Tuning a minibinder against an ASCH domain

The target was an ASCH domain-containing protein from Acidithiobacillus ferrivorans.

Target sequence: MKRDGTKVQQMPNNPELLTQTRKERPILFNSEMVNAILDGRKAVTRRIAKGIIPKSPAGKPGDILWVRETWMDLLGTGIDGDAVHRGRYAYGAECLPGSFSDEARKDFGLKWKPSIHMPREACRLRLKVTDVRLERLQDISAEEARAEGCPTASQKDPVGWYRSLWQSIHGHASWDADPSVWVIHFEVVR

Starting minibinder: SLREELIQVIYQPKKYRERNKKEIRKIMSKIIDILEKELKKAEKKKDKKKAKMLRKMLKYARRLIQ

Co-folded model of the target and the binder:
């Protein structure tokens, strides 16, 4: 009845060994893309495939991606102990330019830290990979462009929106280059 | 510190602040009372740096109550 499948054999007390039984890879998203994921609008991402024999940056279906995003450590800004545990980190996705909290950040002299430096401890968003494919960039469909996080205002031309997004990230000529891309489908881990 | 408490509330997600509006209002009202007293003290002592910081904190604490 209680015997197997539901328990890791000889589960160590060391939490690091528990995380080693999963393949978890970091993935960087800017704040707009993080919000698209949290809003349920984004379930796929495209990353340029580099090299003669490209390797998936997301592994394979079933693997976990831990999201790195623009962040801030609030340590030393809360009440002793309790606040640090619950509200230690702030995220740029929750603090859009021109918002109440962005105004406050500037007034209090607080600085965002880049996603590449975000520690695993600050990660709040994990994604389970459901499919990984190698495709040409321009083969993206309207449905897939919507799943890249297309905002409500752009729904009539989602591929046009995605082209503009791509060019803003990779440069004006990057769309016409039509590179090979890893197409990574995912769902949010609850 | 009061600054740290205020900052922690400011950076809560908007949904959390909306859901807990009554509790936040109670906490911020207490903080505002203390900040107003501290501001008067700082102004009397002509401590311009402290007074400027206290005014910034009051600005945001008052907006959180609105």
């Amino acid at each position: 009845m209680k015997r197997d499948g539901t328990k890791v054999q000889q589960m160590p007390n060391n939490p690091e060994l528990l995380t080693q039984t999963r393949k978890e890879r970091p993935i960087l998203f800017n704040s707009e893309m993080v919000n698209a994921i949290l809003d349920g609008r984004k379930a796929v991402t495209r990353r340029i495939a580099k090299g003669i024999i490209p390797k998936s940056p997301a592994g394979k279906p079933g693997d976990i991606l831990w999201v790195r995003e623009t962040w801030m450590d609030l340590l030393g800004t809360g009440i002793d102990g309790d606040a640090v545990h619950r509200g230690r980190y702030a995220y740029g996705a929750e603090c859009l330019p021109g918002s109440f909290s962005d105004e406050a950040r500037k007034d209090f002299g607080l600085k965002w830290k880049p996603s590449i430096h975000m520690p695993r401890e600050a990660c709040r968003l994990r994604l389970k990979v459901t499919d990984v494919r190698l495709e040409r960039l321009q083969d993206i469909s309207a449905e897939e462009a919507r799943a890249e996080g297309c905002p409500t205002a752009s729904q009539k031309d989602p591929v046009g929106w995605y082209r503009s997004l791509w060019q803003s990230i990779h440069g004006h000529a990057s769309w016409d280059a039509d590179p090979s891309v890893w197409v990574i489908h995912f769902e949010v881990v609850r | 510190s009061l600054r740290e408490e205020l900052i922690q509330v400011i950076y809560q997600p908007k949904k959390y602040r909306e859901r807990n509006k009554k509790e936040i209002r109670k906490i911020m009202s207490k903080i505002i009372d203390i900040l107003e007293k501290e501001l008067k003290k700082a102004e009397k002592k002509k401590d311009k740096k402290k007074a400027k910081m206290l005014r910034k904190m009051l600005k945001y604490a008052r907006r959180l109550i609105q």

Every structure and every change in binding described here was predicted by computation, not observed in an experiment.

The first trial, Q8M in the binder's first helix, came out level with the starting design in the prediction. Glutamine had only grazed the target's A83 and G87, while methionine lay against L74, T77, G87 and R88. The extra contact brought no evident benefit, and the starting design remained the baseline.

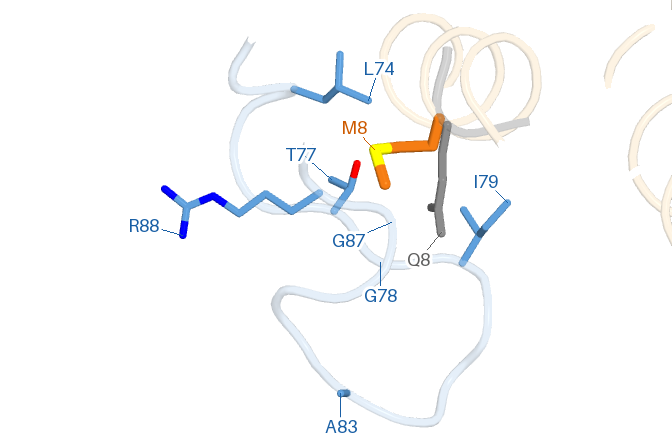
Q8M near target L74, T77, G87 and R88, with the old side chain gray, the new one orange and the target's residues blue. The close-ups each come from a single predicted structure, whose polar contacts are dashed; the description keeps to bonds found in a majority of the models.

Trial 2 paired E4R with K56I and was predicted to stabilize the complex. In the first helix, position 4 moved from the target's G76 to L75. In the third, isoleucine traded lysine's hydrogen bond to the target's D107 backbone for contact with D107 and F108, and binder R3 also settled against F108. Covering that aromatic ring plausibly helped, though the substitutions were not separated. Both entered the baseline.

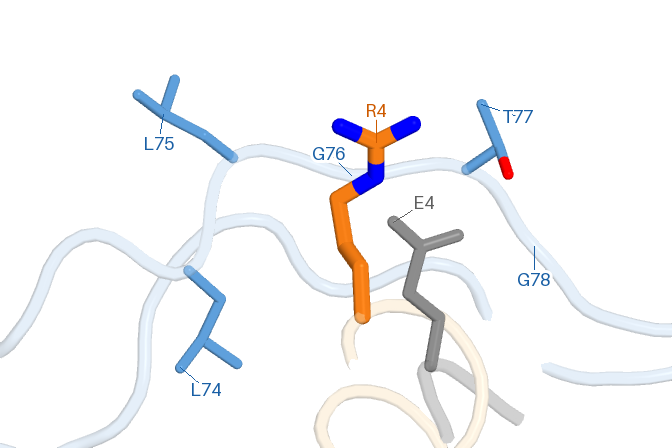
E4R beside target L74, L75 and G76.

Q8F and R63K, in trial 3, were expected neither to help nor to hurt. Phenylalanine rested on the target's G87, giving up the hydrogen bonds that glutamine made to the G76 and T77 backbone in this baseline. In the third helix, lysine preserved arginine's contact with target F100 and its salt bridge to E103. Neither substitution was kept.

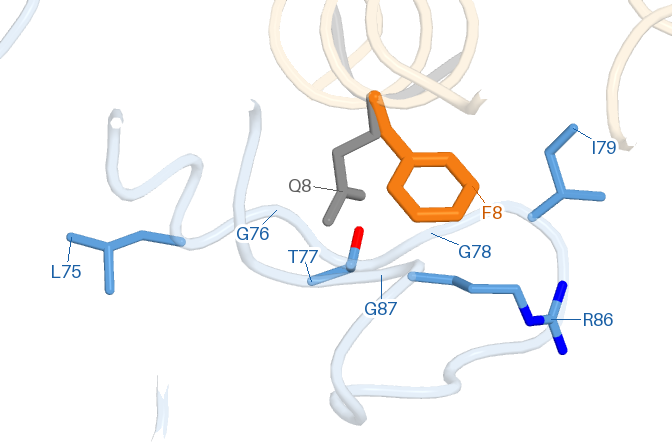
Q8F with target G76, T77 and G87.

Trial 4, Y60I, was far inferior by the score. From the third helix, tyrosine had stretched across the target's F100, E103, A104, D107 and F108, hydrogen bonding to D107 and nearby backbone. Isoleucine reached only A104 and F108, and binder I56 and K59 lost contacts too. A short, branched side chain apparently could not replace the broad ring, so tyrosine stayed.

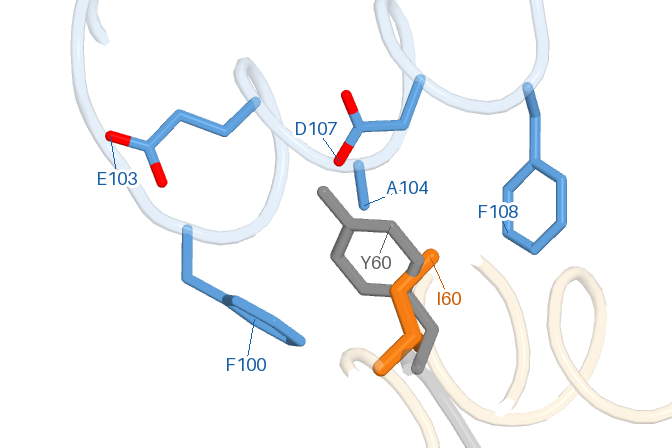
Y60I facing target F100, E103, A104, D107 and F108.

In trial 5, I27E with M53E came out ahead in the prediction. Isoleucine in the second helix had touched the target's I79, and methionine in the third had touched F108, yet neither glutamate held on to the target. The contacts did not explain the gain. The pair joined the baseline.

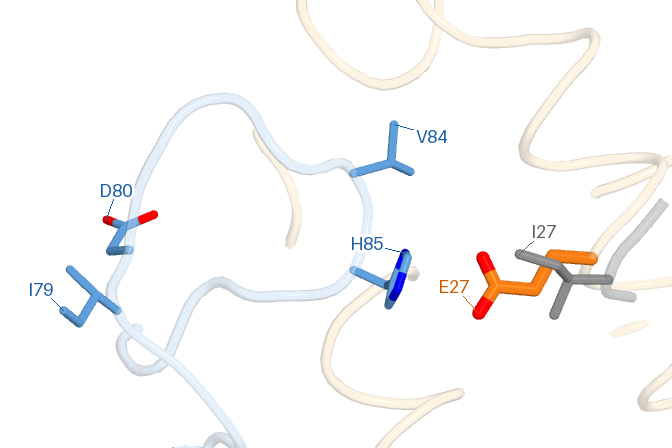
I27E near target I79, V84 and H85.

Trial 6 combined I10L and I56N, which were predicted to destabilize the complex severely. In the first helix, I10 had fitted against the target's F100, S101 and A104, but leucine retained only F100. Asparagine at 56 merely brushed target D107 and F108. Altered shape at one site and lost hydrophobic cover at the other could each have contributed. Both isoleucines were retained.

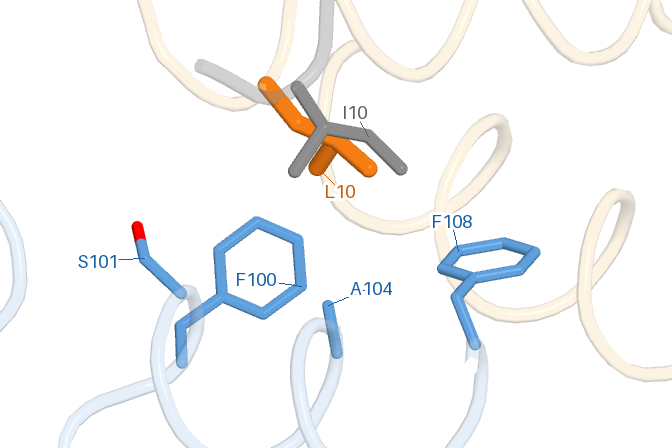
I10L against target F100, S101 and A104.

R3H together with Y60F, trial 7, was expected to hurt. Near the start of the first helix, histidine still touched the target's F108 but lacked arginine's hydrogen bond to its backbone. Phenylalanine covered the same target residues as tyrosine, without the bonds to E103 and D107. Either loss might have been responsible, and the baseline stood.

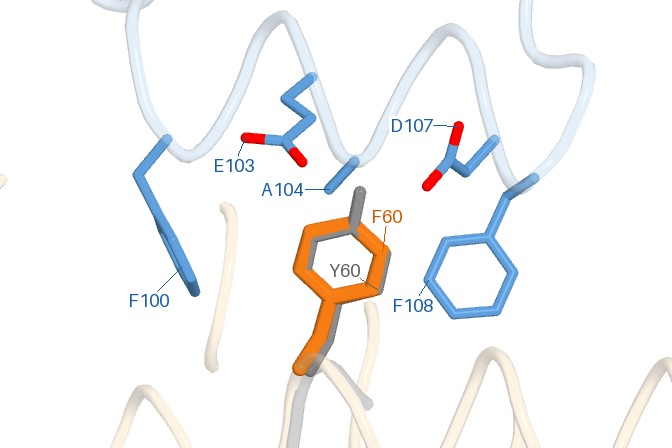
Y60F over target F100, E103, A104, D107 and F108.

Trial 8, R3Y with Y60I, fell far behind in the prediction. The binder could not be placed reliably, so there were no new contacts to interpret. Both original residues had engaged the target's F108, and since Y60I had already been costly alone, the effect of R3Y remained unclear. The pair was dropped.

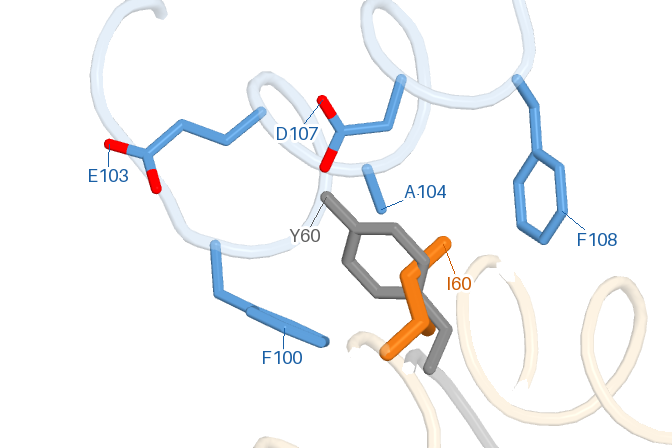
Y60I with target F100, A104, D107 and F108.

Y11M, in trial 9, was superior by the score. From the first helix, tyrosine had contacted the target's M72, L74, A90, S101 and R105, hydrogen bonding to the backbone of the last two. Methionine gave up those bonds, kept L74, A90 and R105, and reached C95 and W112. Its flexible, nonpolar chain probably fitted this largely hydrophobic pocket better. Nearby, binder I10 and R17 gained hydrogen bonds to target S101, and binder P13 met target E94. M11 was carried forward.

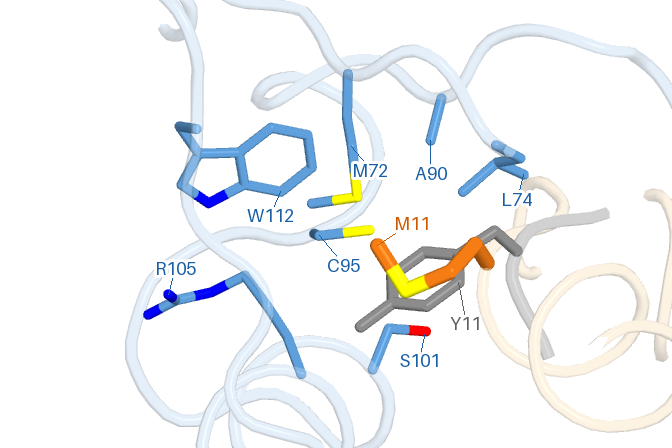
Y11M among target L74, A90, C95, R105 and W112.

Trial 10 tested Y60F alone and left predicted stability essentially unchanged. The ring still spanned the same target surface from F100 to F108, although the hydrogen bonds were gone. This suggested that the ring mattered more than the hydroxyl, and pointed to R3H as the likelier liability in trial 7, albeit on an earlier baseline. Y60 stayed.

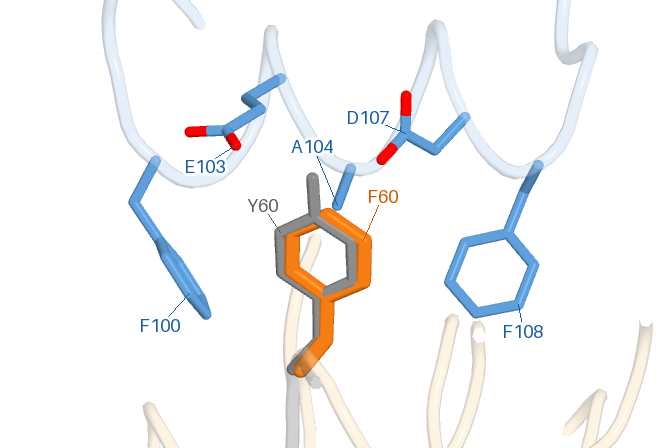
Y60F alongside target F100, E103, D107 and F108.

R3I and P13K, in trial 11, were expected to hurt badly. Isoleucine left the target's F108 and its backbone hydrogen bond for I79, while lysine, in the loop after the first helix, touched target F100 instead of E94. The whole binder shifted. Losing either the arginine anchor or the rigid proline could have done this, and neither substitution was adopted.

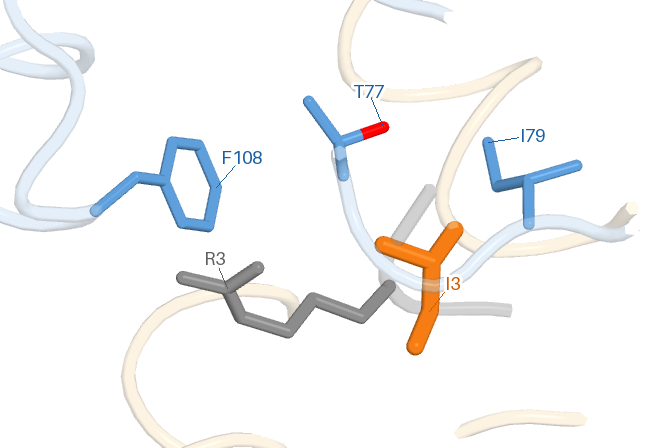
R3I with target T77, I79 and F108.

Trial 12, R4V with E23L, was about equal to the baseline by the score. Arginine had leaned on the target's L75 and T77, which valine only skimmed. In the second helix, glutamate had been marginally in touch with target A83 and V84, and leucine found no lasting partner. These contacts seemed dispensable, and the baseline was unchanged.

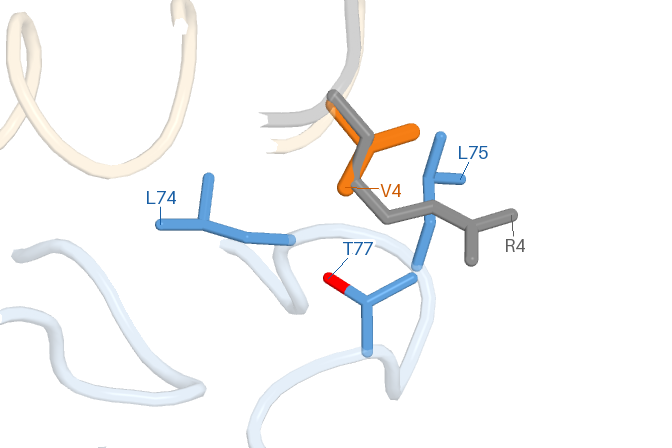
R4V next to target L74, L75 and T77.

In trial 13, E27F made no appreciable difference in the prediction. Glutamate formed a salt bridge with the target's R86 in the current baseline model, whereas phenylalanine made no consistent contact. The bridge, absent when E27 first appeared, was probably worth little. E27F was set aside.

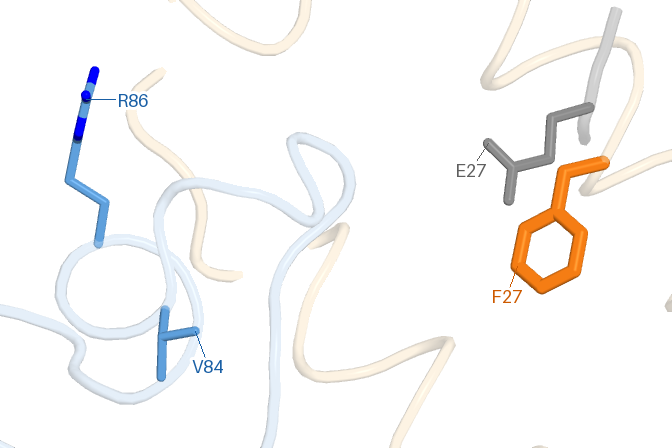
E27F near target V84 and R86.

Y16F, trial 14, was predicted to be neutral. This binder loop tyrosine had touched the target's V84 and H85 and hydrogen bonded to the H85 backbone. Phenylalanine lost these interactions at no clear cost, suggesting that they were peripheral. Y16 remained.

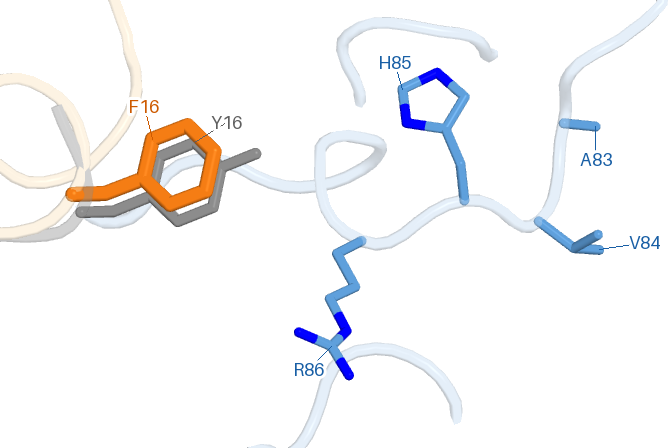
Y16F beside target V84 and H85.

Trial 15 brought R17S and E27K, which were predicted to stabilize the complex. Serine, in the binder's loop, abandoned arginine's contact with target F100 and its hydrogen bond to S101. Lysine lost the bridge to target R86 and only grazed I79. Meanwhile, binder Q12 gained contact with target L74 and a hydrogen bond to the Y89 backbone, although some other contacts faded. The benefit may therefore have been indirect, and could not be assigned to either substitution. Both were kept.

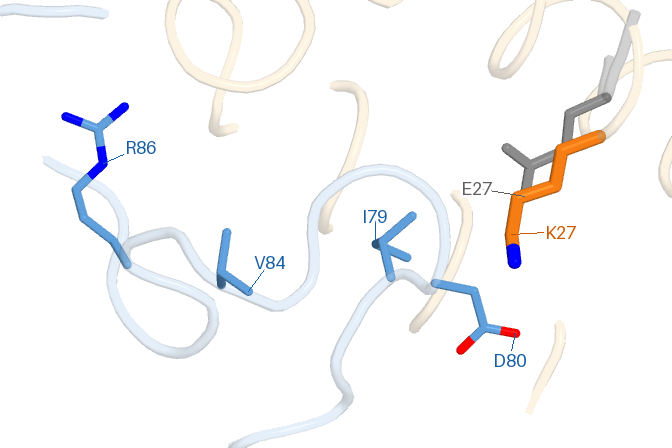
E27K near target I79 and R86.

That baseline was the best design overall. Carrying E4R, Y11M, R17S, I27K, M53E and K56I, it came out far ahead of the starting design in the prediction, with a confidently modelled interface.

Final minibinder: SLRRELIQVIMQPKKYSERNKKEIRKKMSKIIDILEKELKKAEKKKDKKKAKELRIMLKYARRLIQ

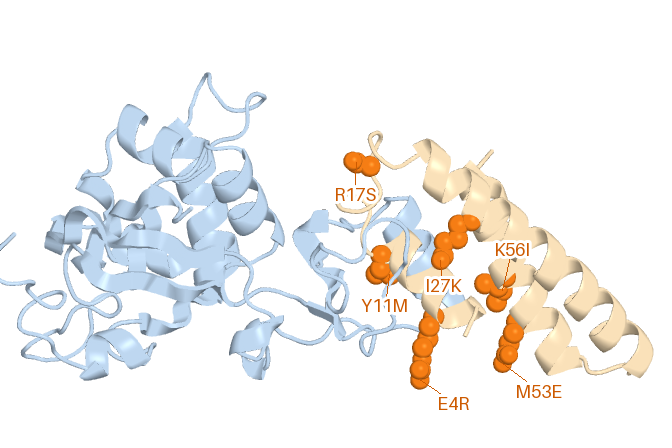
The whole final complex, with the target pale blue, the binder pale orange and the side chains that differ from the start as orange spheres.

Taken together, the predictions favored close coverage of the target's helical face from F100 to F108. That meant an aromatic ring, tyrosine or phenylalanine, at binder position 60, with isoleucines at 10 and 56 and support from I7, M57 and L64. They also favored flexible, nonpolar methionine over tyrosine at binder position 11, in the pocket lined by target L74, C95 and W112. Binder R3 bonded to the target's F108 backbone, while binder K59 and R63 offered positive charge to the target's acidic E103 and D107.

Binder positions 4, 8, 16, 23 and 27 appeared tolerant, and adding hydrophobic side chains there earned nothing. The clearest thing to avoid was swapping the ring at 60 for isoleucine. The predictions also argued against replacing R3 or P13, and against I10L or a polar asparagine at 56, although these were only ever tested in pairs.